# Editing a minibinder against a ShKT domain-containing protein

The target is a ShKT domain-containing protein from Tylenchina, possibly just one domain of it.

Target sequence: MVLTSAQSRVPKFKGSKVSQNILGTKVPPCCGDLIGSVTCKRLKINNPQLFQKRCENDADFSLVQCCGACGLKEAPERYEKFFFDGERSKHCFDRHGQEYCNKFLDRSDIWSPTKWSCSGENAHLAFRICRKTCQYCNPRLYDAPEGGKWKPSPCGVTPEIQHIITK

Starting binder: MTKKEIEKFFKRNKDEFYFIISKVGDEFKKSKLPKNEKNLYKLFKKPFKEFFEELDEKEIEEFFEAFKKKYSKQIEKILKKAQ

Every structure and outcome here is computed rather than measured, with effects judged by comparing the scores of predicted interfaces.

1. Problem: What do Asp15→Gln and Phe52→Tyr do for the starting binder? Solution: They are predicted to be helpful, and this design becomes the baseline for further edits. In helix 1, Asp15 rests against target Asn122, whereas Gln15 hydrogen-bonds to it and reaches target His124 and Leu125. Loop position 52 touches target Ile35 with either ring. The longer, neutral glutamine may fit its patch better, though the pairing prevents assigning credit.

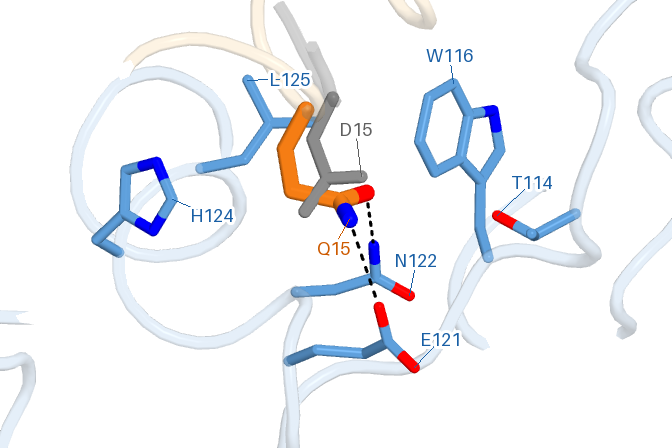
Asp15→Gln beside target Asn122, His124 and Leu125, with the old side chain gray, the new one orange and target residues blue. In every panel, a dashed line is a polar contact in that particular model; the text goes by what most predictions agree on, which may be fewer bonds.

2. Problem: How do Glu16→Asp and Ser22→Ile, both in helix 1, fare? Solution: They are predicted to be very harmful, so the baseline stays. Binder Glu16 has a salt bridge to target Arg128 and a hydrogen bond to His124, while binder Ser22 hydrogen-bonds to target Tyr100 and Asp109. Aspartate has less reach and isoleucine has no hydroxyl, but the edited binder cannot be placed reliably, so its contacts are unknown.

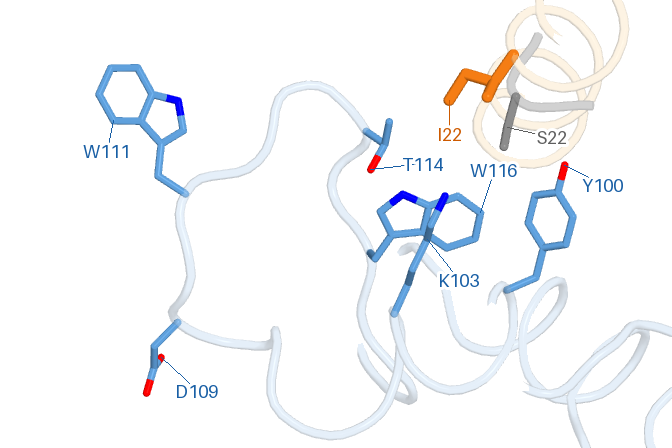
Ser22→Ile with target Tyr100, Asp109 and Trp116.

3. Problem: What follows from Ser22→Asp with the loop edit Glu54→Ile? Solution: Binding is predicted to weaken greatly, and both are dropped. Asp22 keeps the hydrogen bond to target Tyr100 and gains a salt bridge to Lys103, but loses the bond to Asp109, whose like charge may repel it. Ile54 gives up a salt bridge with the target's Arg54 for nonpolar contact with its Ile35 and Phe61.

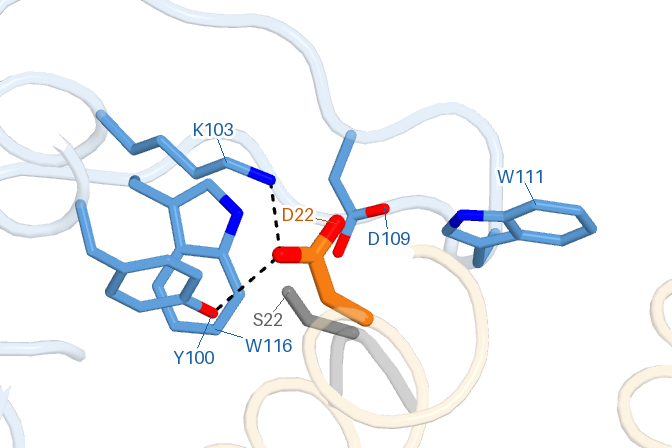
Ser22→Asp among target Tyr100, Lys103, Asp109 and Trp111.

4. Problem: How does Arg12→Leu in helix 1, with Glu50→Tyr in helix 2, compare with the baseline? Solution: The pair is inferior by the score and is set aside. Arg12 donates a hydrogen bond to the backbone of target Leu34, a residue that leucine only grazes. Tyr50 still lies against target Arg95 and His96, but swaps a hydrogen bond to His96 for a backbone one to Arg95. Losing two side-chain bonds may be the cost.

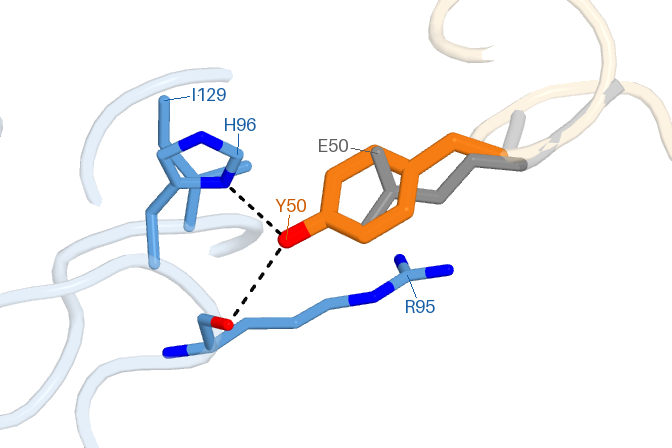
Glu50→Tyr near target Arg95, His96 and Ile129.

5. Problem: What happens with Glu16→Asp and Glu54→Gln? Solution: These edits are predicted to weaken binding and are not kept. Asp16 retains the bonds to target His124 and Arg128 but no longer packs against Leu34 or Arg128. Gln54 turns the salt bridge with target Arg54 into a hydrogen bond and touches Phe61 instead of Leu43. Either the reduced packing or the lost charge could be responsible.

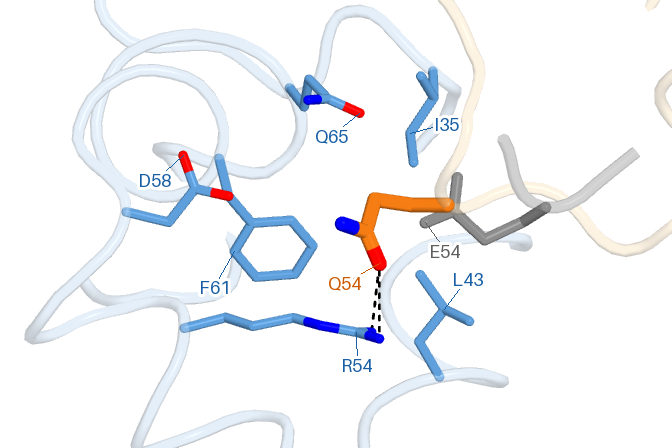
Binder Glu54→Gln with target Leu43, Arg54 and Phe61.

6. Problem: What is the effect of the neighboring loop edits Tyr52→Phe and Glu53→Gln? Solution: They are predicted to be harmful, leaving the baseline unchanged. Tyr52 leans on target Ile35, while Phe52 here has no lasting contact. Position 53 only brushes target Arg54 in either form. This hints that the tyrosine matters, although phenylalanine does reach Ile35 in the starting design.

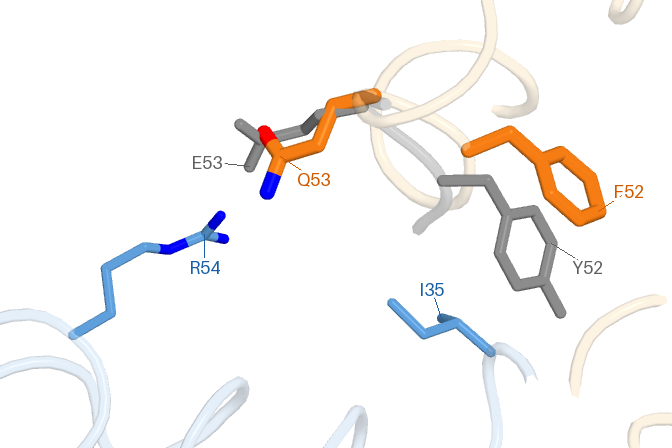
Tyr52→Phe and Glu53→Gln with target Ile35 and Arg54.

7. Problem: Where do Phe51→Met, in helix 2, and Glu54→Tyr leave the design? Solution: They are predicted to strengthen binding, and both enter the baseline. Phe51 lies against target Arg128 and Ile129; Met51 instead makes backbone hydrogen bonds to target Gln65 and Arg128. Tyr54 forfeits the salt bridge to target Arg54 but covers Ile35 and Thr39 as well as Leu43. A broad ring plausibly suits this largely nonpolar patch, though neither edit is tested alone.

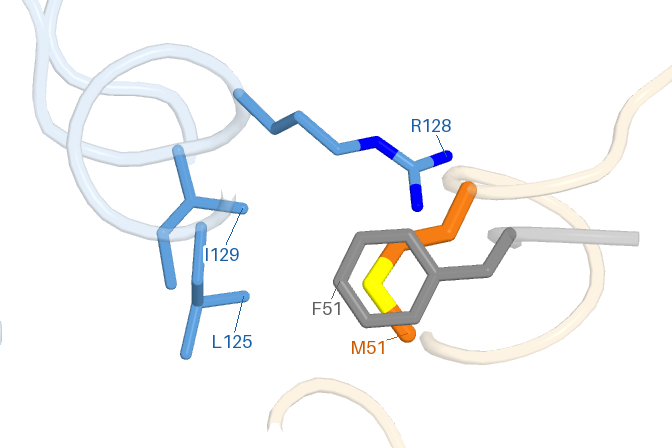
Phe51→Met beside target Leu125, Arg128 and Ile129.

8. Problem: How do Gln15→Val and Met51→Ile affect this baseline? Solution: The result is inferior by the score and is discarded. Gln15, which now hydrogen-bonds to target Thr114 and touches Glu121, His124 and Leu125, gives way to a valine touching only Asn122 and Leu125. Ile51 keeps the backbone bond to target Arg128 but loses the one to Gln65. Binder Glu16 also loses its salt bridge, so the branched side chains may unsettle nearby polar contacts.

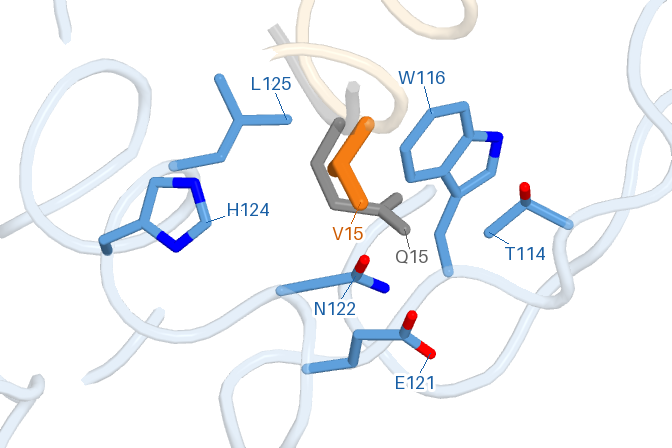
Gln15→Val among target Thr114, Glu121, Asn122 and Leu125.

9. Problem: What comes of Asn13→Val in helix 1 and Ile78→Ser in helix 3? Solution: Predicted binding weakens sharply, and the baseline stands. Val13 still touches target Leu34 but cannot reproduce asparagine's hydrogen bond to its backbone. Ser78 stays against target Trp111, offering the ring less nonpolar surface than isoleucine does. Either loss could matter, as could binder Tyr54 slipping off target Ile35 and Thr39.

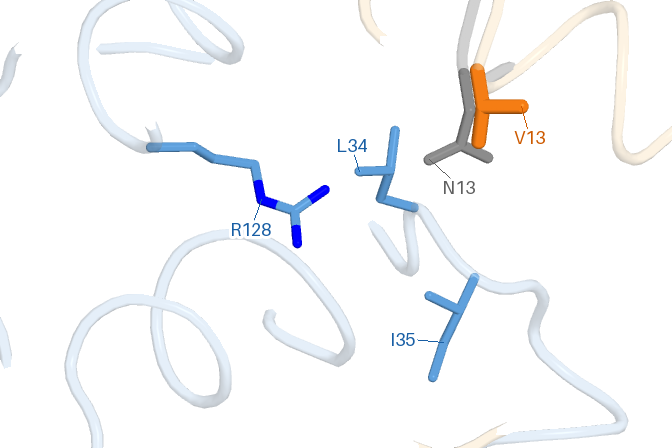
Asn13→Val near target Leu34, Ile35 and Arg128.

10. Problem: What do Glu16→His and Lys29→Tyr do in helix 1? Solution: Together they are predicted to be harmful, so neither is retained. His16 touches target Leu34, His124 and Leu125 and hydrogen-bonds to Arg128, but lacks glutamate's salt bridge and its bond to His124. Position 29 meets target Trp111 either way. A mostly neutral ring is probably a poorer partner for arginine than a carboxylate is.

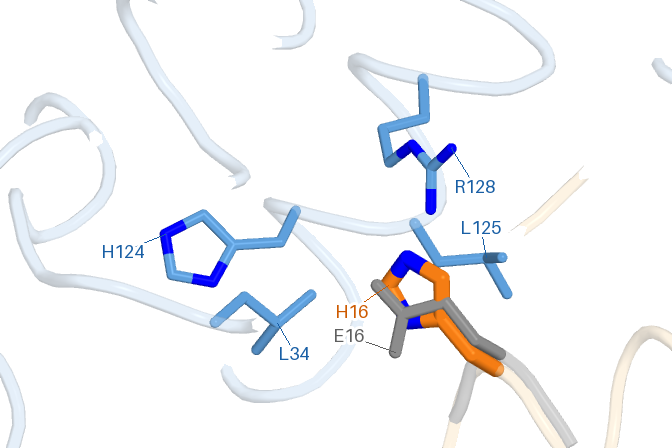
Glu16→His with target Leu34, His124, Leu125 and Arg128.

11. Problem: How does the design respond to Asn13→Thr and Glu16→Gln? Solution: It is far inferior by the score, and the edits are dropped. Both new side chains simply rest on target Leu34. Position 13 loses its hydrogen bond to that residue's backbone, and position 16 loses its bonds to target His124 and Arg128. Glutamine is about the size of glutamate, which suggests that charge matters here.

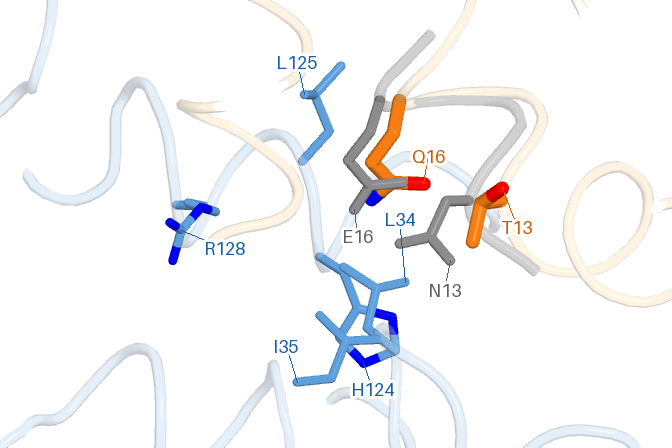
Asn13→Thr and Glu16→Gln near target Leu34, His124 and Arg128.

12. Problem: What about Lys23→Val, in helix 1, with Tyr54→Asp? Solution: The pair is predicted to weaken binding and is not carried forward. Val23 touches target His96 and Tyr100, as lysine does. Asp54 forms a salt bridge with target Arg54 and contacts Leu43 and Phe61, but leaves Ile35 and Thr39. Binder Glu16 also loses its salt bridge. The new charge pair apparently does not offset these losses.

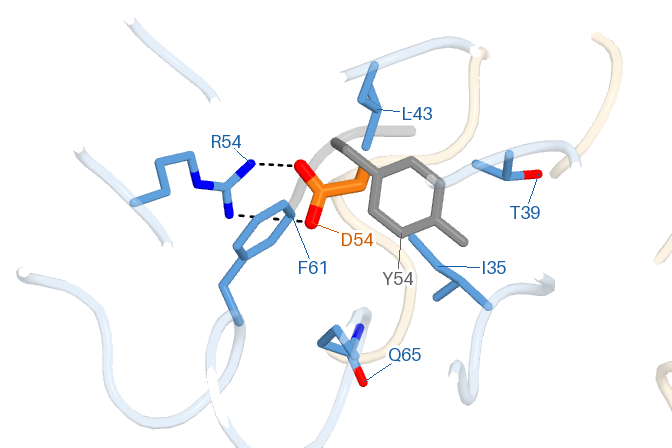
Binder Tyr54→Asp among target Ile35, Thr39, Leu43 and Arg54.

13. Problem: What results from Phe9→Arg and Glu16→Leu in helix 1? Solution: This round is predicted to be severely harmful, so the baseline holds. Arg9 replaces ring packing on target Ile35 with hydrogen bonds to the backbone of Leu34 and Ile35, while binder Asn13 loses its own bond there. Leu16 hardly reaches target Leu125 and cannot bond to His124 or Arg128, a likely part of the cost.

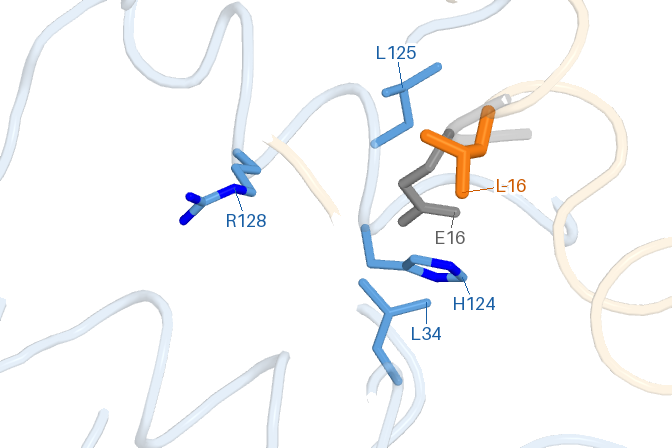
Glu16→Leu beside target His124, Leu125 and Arg128.

14. Problem: How do Lys23→Asn and Gly25→Leu, also in helix 1, turn out? Solution: They are predicted to weaken binding substantially and are set aside. Lys23 lies along target His96 and Tyr100, whereas Asn23 only skims Tyr100. Leu25 adds contact with target Ile110 and Trp111, where glycine has almost none. Lost packing at 23 may be responsible, or the added bulk at 25 may shift the helix.

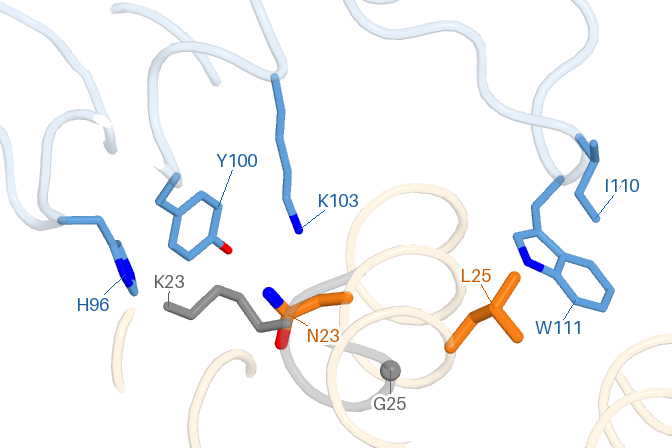
Lys23→Asn and Gly25→Leu with target His96, Tyr100, Ile110 and Trp111.

15. Problem: What is the outcome of Arg12→Ala with Phe19→Ile in helix 1? Solution: By the score it is far inferior, and neither edit is kept. Ala12 loses arginine's contact with target Leu34. Ile19 keeps phenylalanine's contacts with target Tyr100, Leu125 and Ile129, losing His96 but adding Phe104 and Trp116. These contacts alone do not explain so large a drop, though binder Gln15 also loses its bond to target Thr114.

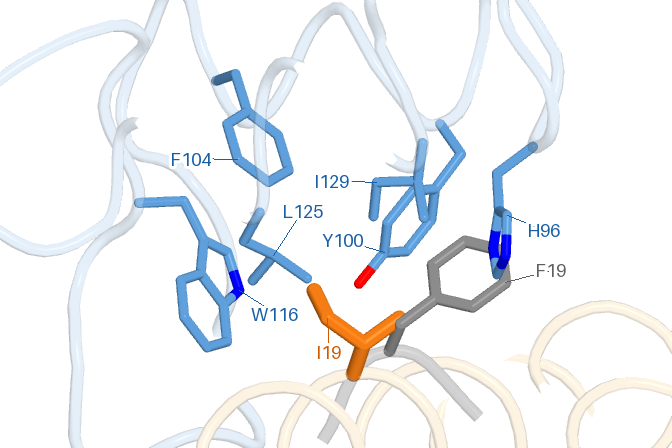
Phe19→Ile among target His96, Tyr100, Phe104, Trp116, Leu125 and Ile129.

The best design overall comes from round 7. It carries Asp15→Gln, Phe51→Met, Phe52→Tyr and Glu54→Tyr, is far superior to the start by the score, and has a confidently predicted interface.

Final binder: MTKKEIEKFFKRNKQEFYFIISKVGDEFKKSKLPKNEKNLYKLFKKPFKEMYEYLDEKEIEEFFEAFKKKYSKQIEKILKKAQ

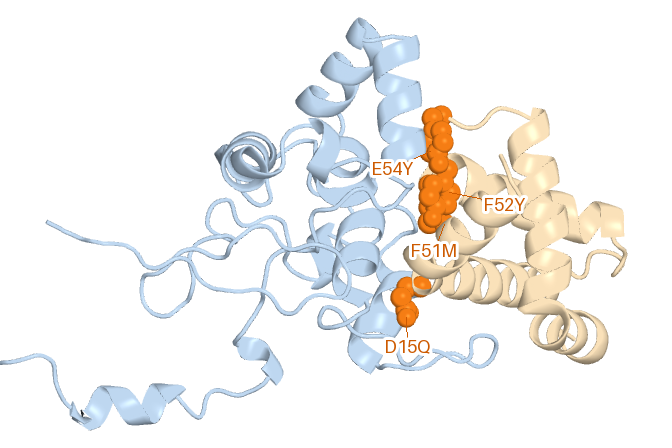
The whole final complex, with the target pale blue, the binder pale orange and side chains that differ from the start as orange spheres.

Because all edits come in pairs, the preferences at single positions are inferences. Along binder helix 1, the predictions favor glutamate at 16 for target His124 and Arg128, a long neutral amide at 15 near target Thr114, and asparagine at 13 for the backbone of target Leu34. They also favor keeping binder Phe9 and Arg12 against target Ile35 and Leu34. Around target Tyr100, the binder does best with an aromatic ring at 19, a small hydroxyl at 22 and a long side chain at 23.

Elsewhere, the predictions favor binder Met51 together with tyrosines at 52 and 54 around target Ile35, and a nonpolar side chain at 78 against target Trp111. They disfavor shortening or neutralizing binder Glu16, replacing hydrogen-bonding side chains with branched nonpolar ones, and trading the ring at binder position 54 for a salt bridge.